# Changing a minibinder against a CASTOR ACT domain-containing protein

The target is a bacterial CASTOR ACT domain-containing protein.

Target sequence: MEPVLLQAEYAFVVVDEAVFSTLPLHQIKGFFREKEGITVIIEQQHATALGLMYEGNYRCLTLNVHSSLEAVGLTAAFSNALGDKNISANVVAGYYHDHIFVPSRDAENALKCLEALALSHQEQ

Starting binder: SRAEREKRFREKAPEAAEEIRRLIERSGRYTVLEIREQVAGNNFSLAVLVRDKSGKEPDMDLFVPVN

Predicted complex (target, then binder):
Amino acid sequence: MEPVLLQAEYAFVVVDEAVFSTLPLHQIKGFFREKEGITVIIEQQHATALGLMYEGNYRCLTLNVHSSLEAVGLTAAFSNALGDKNISANVVAGYYHDHIFVPSRDAENALKCLEALALSHQEQ
Amino acid sequence: SRAEREKRFREKAPEAAEEIRRLIERSGRYTVLEIREQVAGNNFSLAVLVRDKSGKEPDMDLFVPVN
Repeated sequence: MEPVLLQAEYAFVVVDEAVFSTLPLHQIKGFFREKEGITVIIEQQHATALGLMYEGNYRCLTLNVHSSLEAVGLTAAFSNALGDKNISANVVAGYYHDHIFVPSRDAENALKCLEALALSHQEQ
Repeated sequence: SRAEREKRFREKAPEAAEEIRRLIERSGRYTVLEIREQVAGNNFSLAVLVRDKSGKEPDMDLFVPVN
């Protein structure tokens, strides 16, 4: 398992169903329904180009693991380790990989934290 | 608790999956190939594999948190 910090910056944008149906899906990472609308996770440059309003600036760390009992335990350990360092983390399981979104200002520290933890698990 | 979150997720997942399909397919450009339940740590989501019916883009992996 090896964490990778993606170069792109991401935004969380709230849209309604009509706007959602116009979005090029290859430009989004995911979405979820809230009371306020549909929150879309999208690269910041794409949100800007589409004229969408957003809050925050995030980077994404991907974990090169499949869903398995061992991978689930490691992802939980990663989330806990980031929490211990006061790094906010949004963790989502994808079809192929787990993803961790953190504030851009914390991205390098988050990567170092996860790399150290991943190395300790590989020696077992 | 994690057990309560998992139970709630499993109770909501079928309805969420149906809504996801409707939202993605609303434009007529995309079709949902598969929806899987996924767990990352204590977070539960639906992993969604989507095909662009035009063939211009490769299949896409999207994630949808469910709470």

All structures and binding effects here are computed predictions, and none has been checked by experiment.

## Round 1: Q38R

Q38, on the binder's first strand, only grazes target A93, G94 and Y95. Arginine is predicted to stabilize the complex, and this variant becomes the template for further changes. R38 rests against target A93 and hydrogen bonds to the Y95 backbone, while binder L49 gains contact with Y95. The backbone bond probably helps anchor the strand.

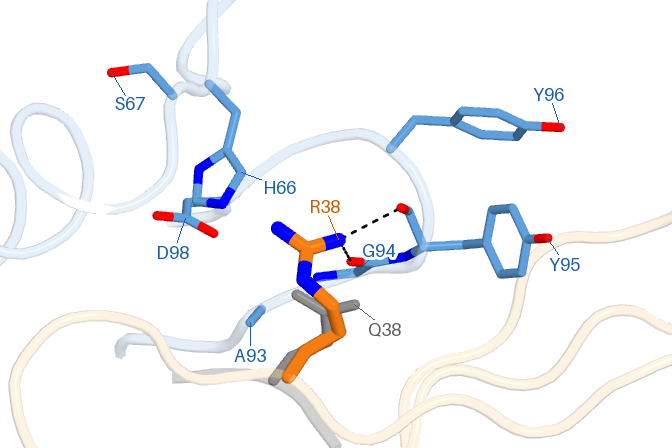
Q38R near target A93, G94 and Y95, with the old side chain gray, the new one orange and target residues blue. Each close-up shows one of several predicted models, with close polar atoms joined by dashes; the text counts only contacts that most of the models share.

## Round 2: L23I

L23, in the binder's first helix, sits against target E17, F20 and I38. Isoleucine is predicted to destabilize the complex severely, so leucine stays. No reliable pose emerges to show new contacts. Branching nearer the backbone may spoil the fit or strain the helix.

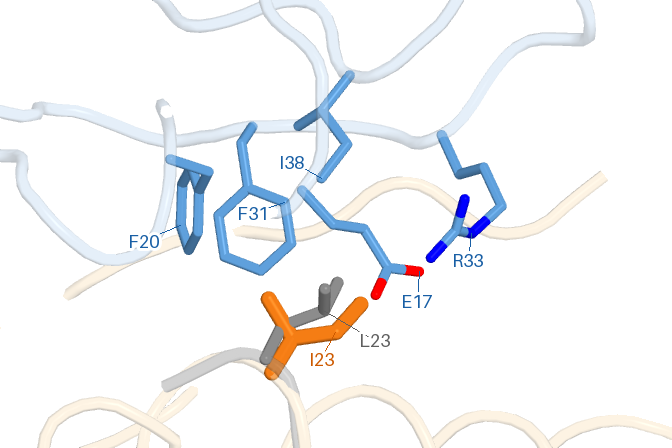
L23I beside target E17, F20 and I38.

## Round 3: R38F

Binder R38 contacts target A93 and bonds to the Y95 backbone. The prediction for phenylalanine is strong destabilization, and the template keeps R38. The ring lies against target G94 and Y95, but the backbone bond disappears, as does the bond from binder E34 to Y95. Aromatic packing apparently cannot replace these polar links.

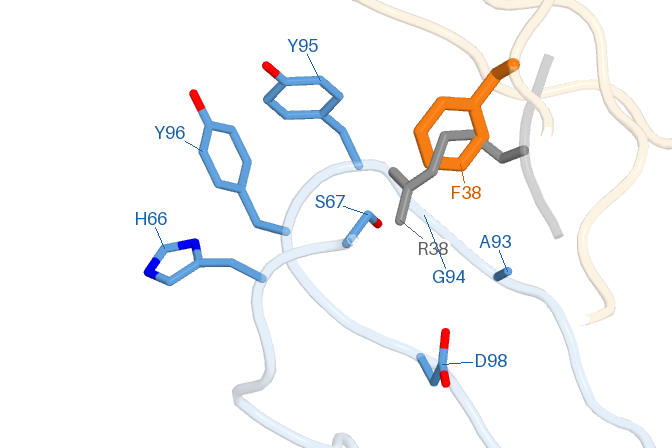
R38F beside target A93, G94 and Y95.

## Round 4: E57L

E57, in a binder loop, leans on target H26. Leucine leaves predicted stability essentially unchanged and is not adopted. It also touches H26, and binder L62 gains contact with target F31. The negative charge seems dispensable here.

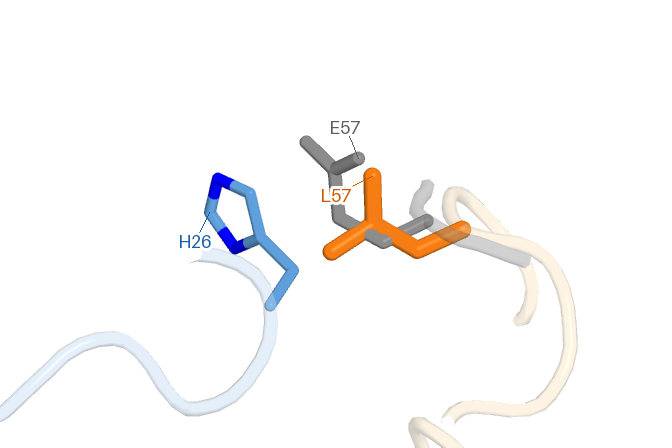
E57L next to target H26.

## Round 5: L23K+A40H

Binder L23 meets target E17, F20 and I38, while A40, on the binder's first strand, nestles against target V92, A93 and D98. Together the changes are predicted to destabilize the complex greatly, and both are dropped. The binder cannot be placed with confidence. A charge in a largely nonpolar patch or a ring in alanine's small space could each be responsible.

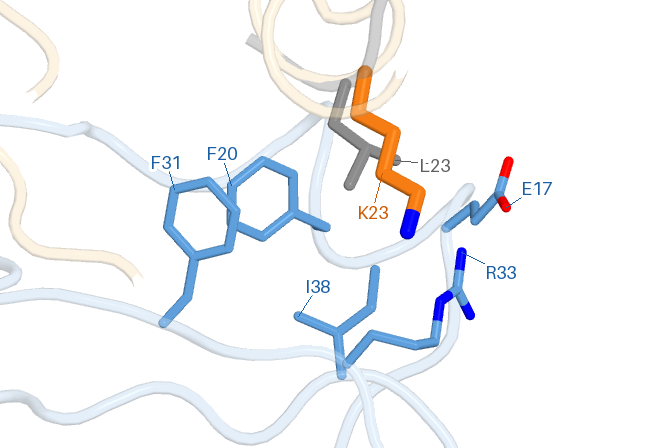
L23K near target E17, F20 and I38, with the variant overlaid on the earlier pose.

## Round 6: L49M

L49, on the binder's second strand, touches target Y95. With methionine the modeled complex is about as stable as before, so L49 remains. M49 reaches target Y96 as well as Y95, and binder L62 meets target F31. The added contacts bring no evident benefit.

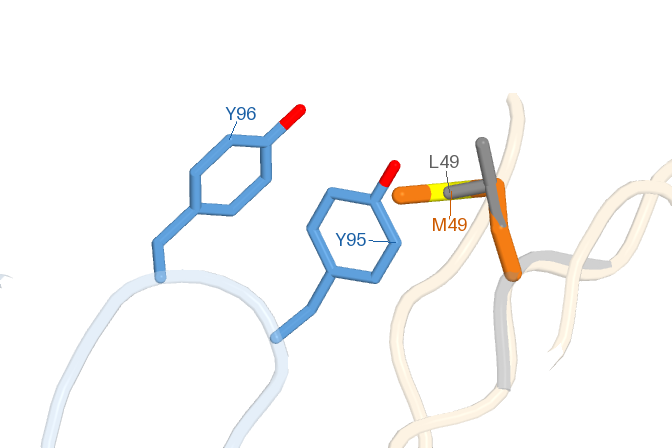
L49M beside target Y95 and Y96.

## Round 7: F63K

F63, on the binder's third strand, pairs its backbone with target K29 and F31 and packs among K29, G30, I41, V92, H99 and F101. Lysine is predicted to destabilize the complex sharply and is discarded. It hydrogen bonds to target H99 but loses the K29 pairing and the contacts with G30, I41 and F101. A flexible, charged chain probably fills this largely hydrophobic pocket poorly.

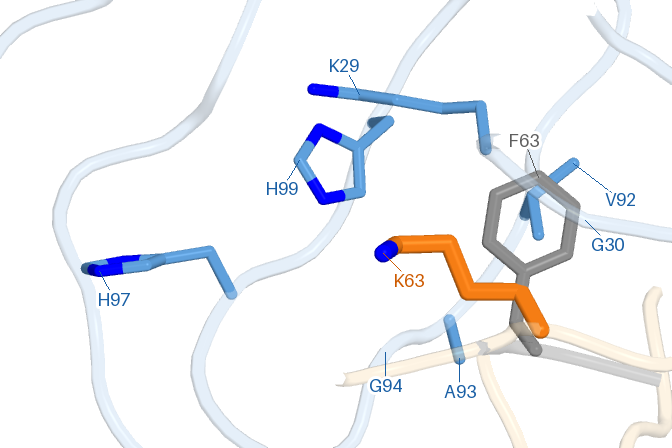
F63K among target K29, G30, V92 and H99.

## Round 8: Y30F

Y30, on the binder's first strand, lies against target L25 and hydrogen bonds to its backbone. A large destabilization is predicted for phenylalanine, so tyrosine stays. The new pose is uncertain, but because only the hydroxyl is removed, its hydrogen bond is the likely missing piece.

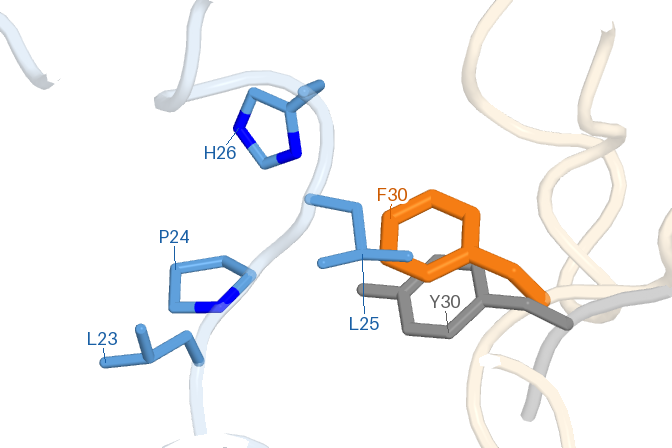
Y30F near target P24, L25 and H26, with the variant overlaid on the earlier pose.

## Round 9: E57G

Glycine removes the binder side chain that rests on target H26. This is predicted neither to stabilize nor to destabilize the complex appreciably, and the template keeps E57. G57 hardly reaches H26, while binder D52 gains a hydrogen bond to it. Either the original contact matters little or the new bond compensates.

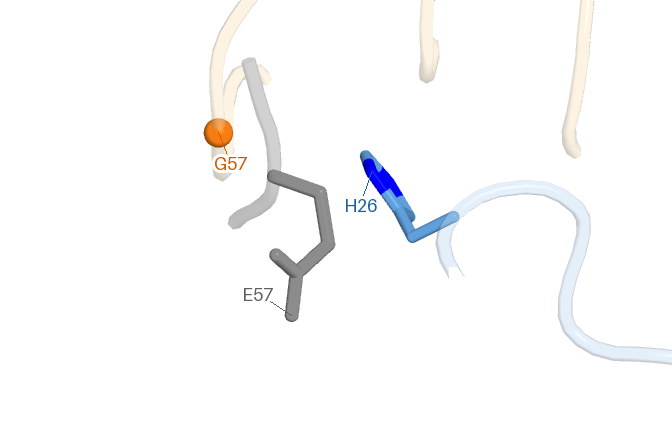
E57G next to target H26.

## Round 10: R36E+R38E

Binder R36 touches and hydrogen bonds to target Y95, and binder R38 contacts A93 and bonds to the Y95 backbone. Reversing both charges is predicted to destabilize the complex, so the arginines remain. The glutamates still touch Y95 but make neither bond, and binder E34 and L49 lose hold of it. Lost bonds and repulsion from target D98 may both contribute, though neither change is isolated.

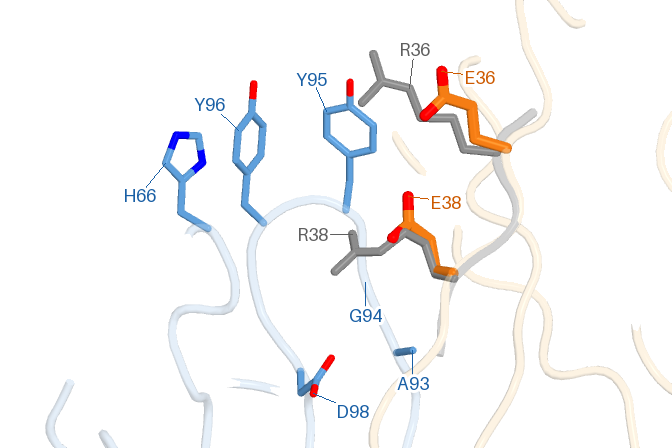
R36E+R38E near target A93, Y95 and D98.

## Round 11: Y30R

Binder Y30 holds target L25 through packing and a bond to its backbone. Arginine is predicted to be strongly destabilizing and is not kept. The model offers no dependable pose. Arginine can donate hydrogen bonds, so this site may need a donor positioned as precisely as tyrosine's ring allows.

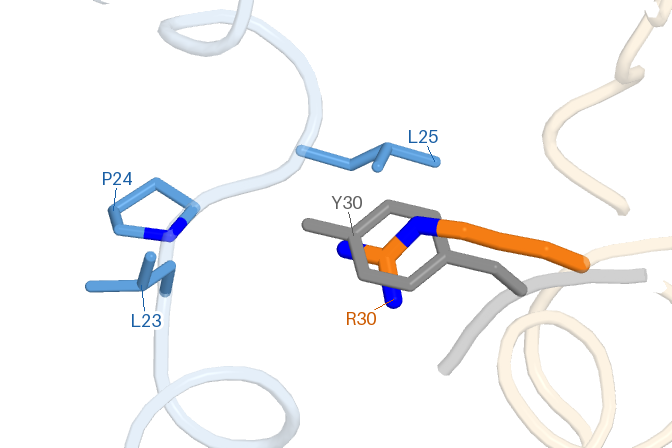
Y30R near target L23, P24 and L25, with the variant overlaid on the earlier pose.

## Round 12: R38H+S45F

Binder R38 bonds to the backbone of target Y95, and S45, on the binder's second strand, to that of target A93. The pair is predicted to destabilize the complex severely, leaving the template as it is. In a shifted pose, H38 bonds to Y95, while F45 meets target A93 and G94 without serine's bond. Binder I20 and I24 both leave target F31. Added bulk may displace the binder, but the blame cannot be divided.

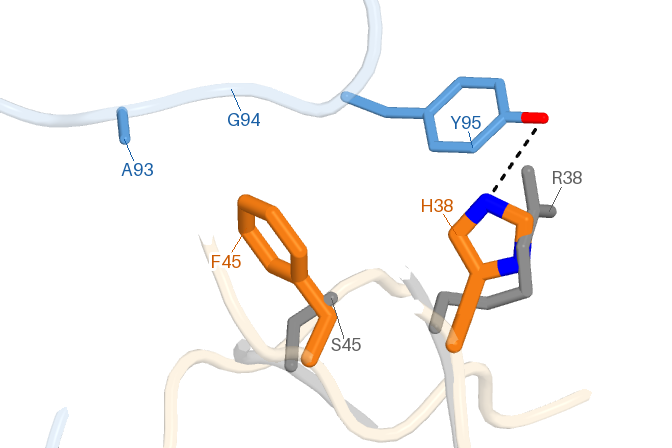
R38H+S45F near target A93, G94 and Y95, with the old binder overlaid on the new pose.

## Round 13: A40K

Binder A40 fits against target V92, A93 and D98. Lysine brings a large predicted destabilization, so alanine stays. K40 forms a salt bridge with D98 and reaches target V72, but alanine's packing is lost and binder F63 loses contact with target H99. The site probably suits a small residue, whatever charge pairing a longer one offers.

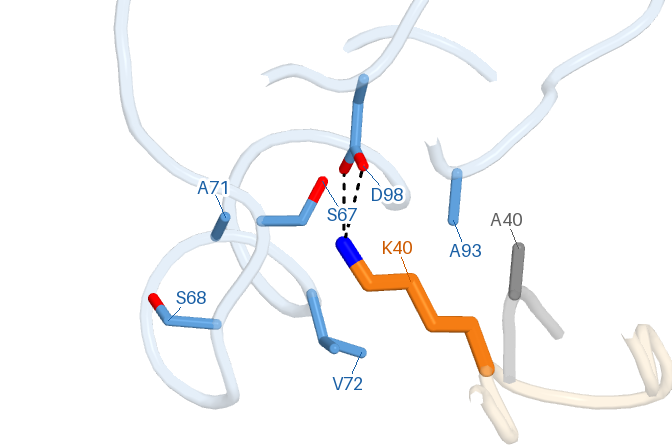
A40K near target V72, A93 and D98, with the old binder overlaid on the new pose.

## Round 14: R38T

In the template, R38 touches target A93 and bonds to the Y95 backbone. Threonine has little effect on predicted stability and is not carried forward. It bonds to the backbone of target A93 instead. This suggests that a hydrogen bond to this stretch of backbone matters more than positive charge.

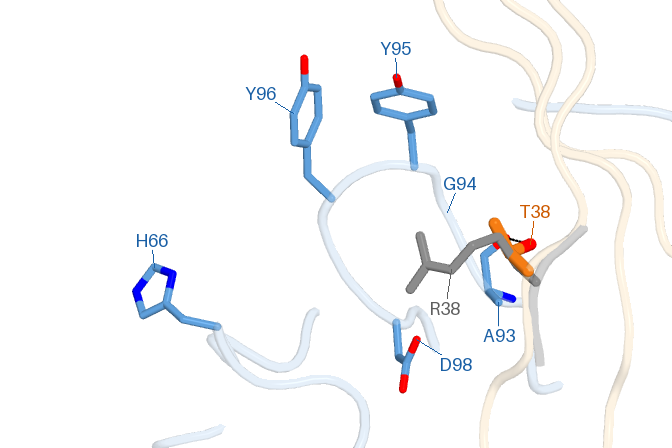
R38T beside target A93, G94 and Y95.

## Round 15: R36F+F63H

Binder R36 bonds to target Y95, and binder F63 fills the pocket containing target I41, V92 and F101. The combination is predicted to destabilize the complex greatly and is set aside. F36 touches Y95 without a hydrogen bond. H63 preserves the strand pairing and bonds to the target A93 backbone, but no longer reaches I41, H99 or F101. Poorer pocket filling would agree with F63K, although R36F may contribute.

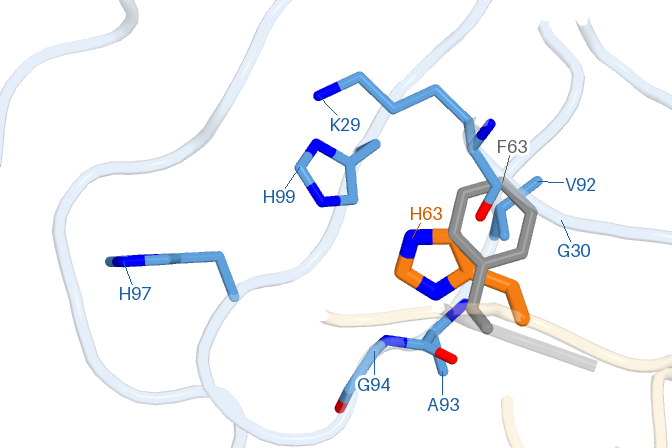
F63H among target K29, V92, A93 and H99.

## Round 16: A47G

A47, on the binder's second strand, contacts target Y95. Removing its methyl group is predicted to stabilize the complex, and G47 joins the template. Glycine scarcely meets target A93, G94 and Y95, but binder R38 gains a salt bridge with target D98. The extra room may let neighboring side chains settle more favorably.

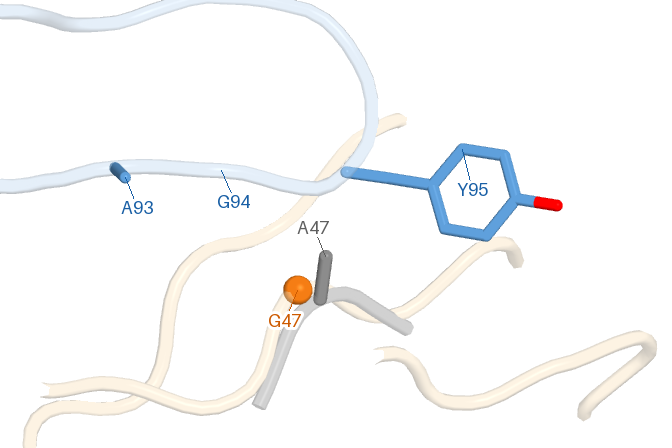
A47G beside target A93, G94 and Y95.

## Round 17: R38L

Binder R38 now touches target A93, bonds to the G94 backbone and pairs with D98. Leucine is predicted to destabilize the complex, so arginine remains. L38 lies along target A93, G94 and Y95 without either polar link, and binder E34 and R36 lose their bonds to Y95. As with phenylalanine, a nonpolar side chain seems to unsettle the surrounding network.

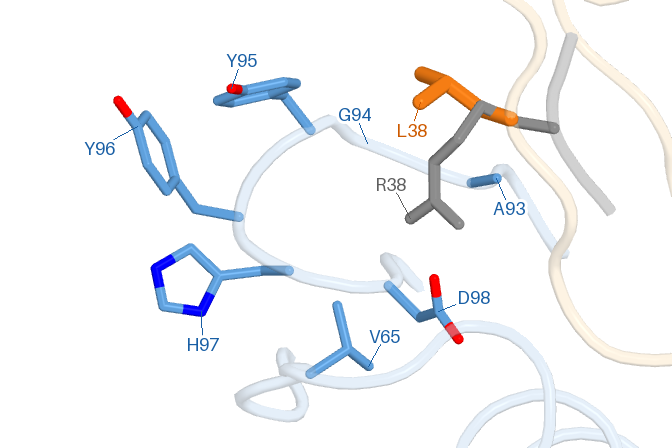
R38L near target A93, G94, Y95 and D98.

## Round 18: I20V+D61P

I20, in the binder's first helix, touches target F31. D61, on its third strand, contacts target G94, Y95 and Y96 and bonds to the backbone of both tyrosines. The pair is predicted to stabilize the complex, and both changes enter the template. V20 still meets F31, P61 rests against the tyrosines without those bonds, and binder F63 gains contact with G94. Proline may hold the backbone in a useful shape, but its effect cannot be separated from valine's.

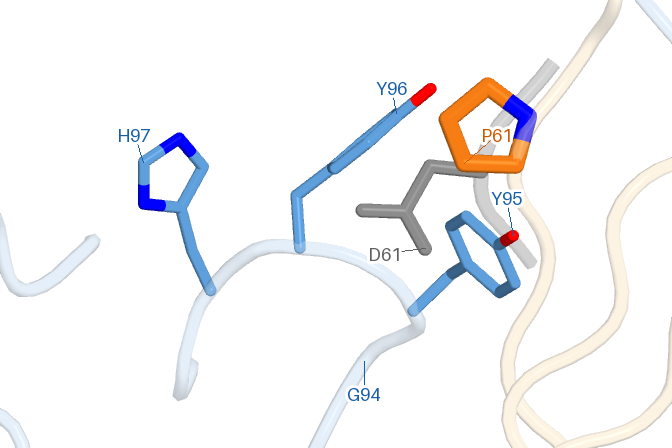
D61P beside target G94, Y95 and Y96.

## The design with I20V+Q38R+A47G+D61P

The best design is the template after round 18. Its complex is predicted to be far more stable than the starting one, and its interface is modeled with confidence.

Final binder: SRAEREKRFREKAPEAAEEVRRLIERSGRYTVLEIRERVAGNNFSLGVLVRDKSGKEPDMPLFVPVN

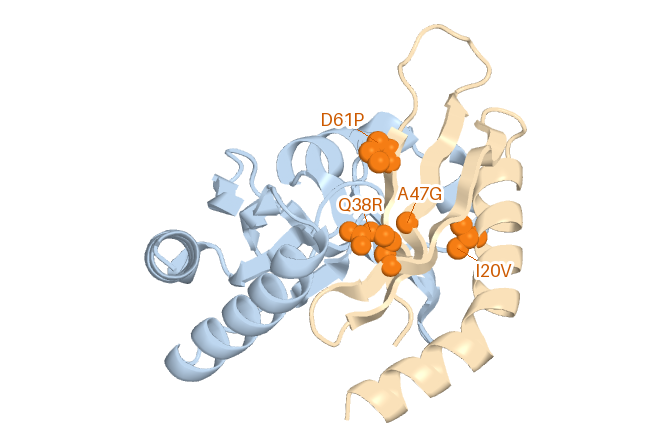
The final complex, with the target pale blue, the binder pale orange and side chains that differ from the start as orange spheres.

## What this target wants from a binder

The predictions favor a binder strand paired with target K29 and F31, with phenylalanine at binder position 63 filling the pocket around target I41, V92 and F101. They also favor leucine at binder position 23, against target F20 and I38, and tyrosine at position 30, bonded to the target L25 backbone. Even close relatives fare badly at these last two positions.

Along target A93 to D98, the models prefer hydrogen bonds and little crowding. Binder position 38 does best with a side chain that bonds to the target backbone, either arginine or, as tried before A47G, threonine. Binder E34 and R36 bond to target Y95, with small residues nearby at binder A40, S45 and G47. Binder V20 and P61 are supported only as a pair, while positions 49 and 57 tolerate the changes tried.

On the binder, the predictions argue against nonpolar residues at 38, lysine at 40 or 63, and reversing the charges at 36 and 38 together.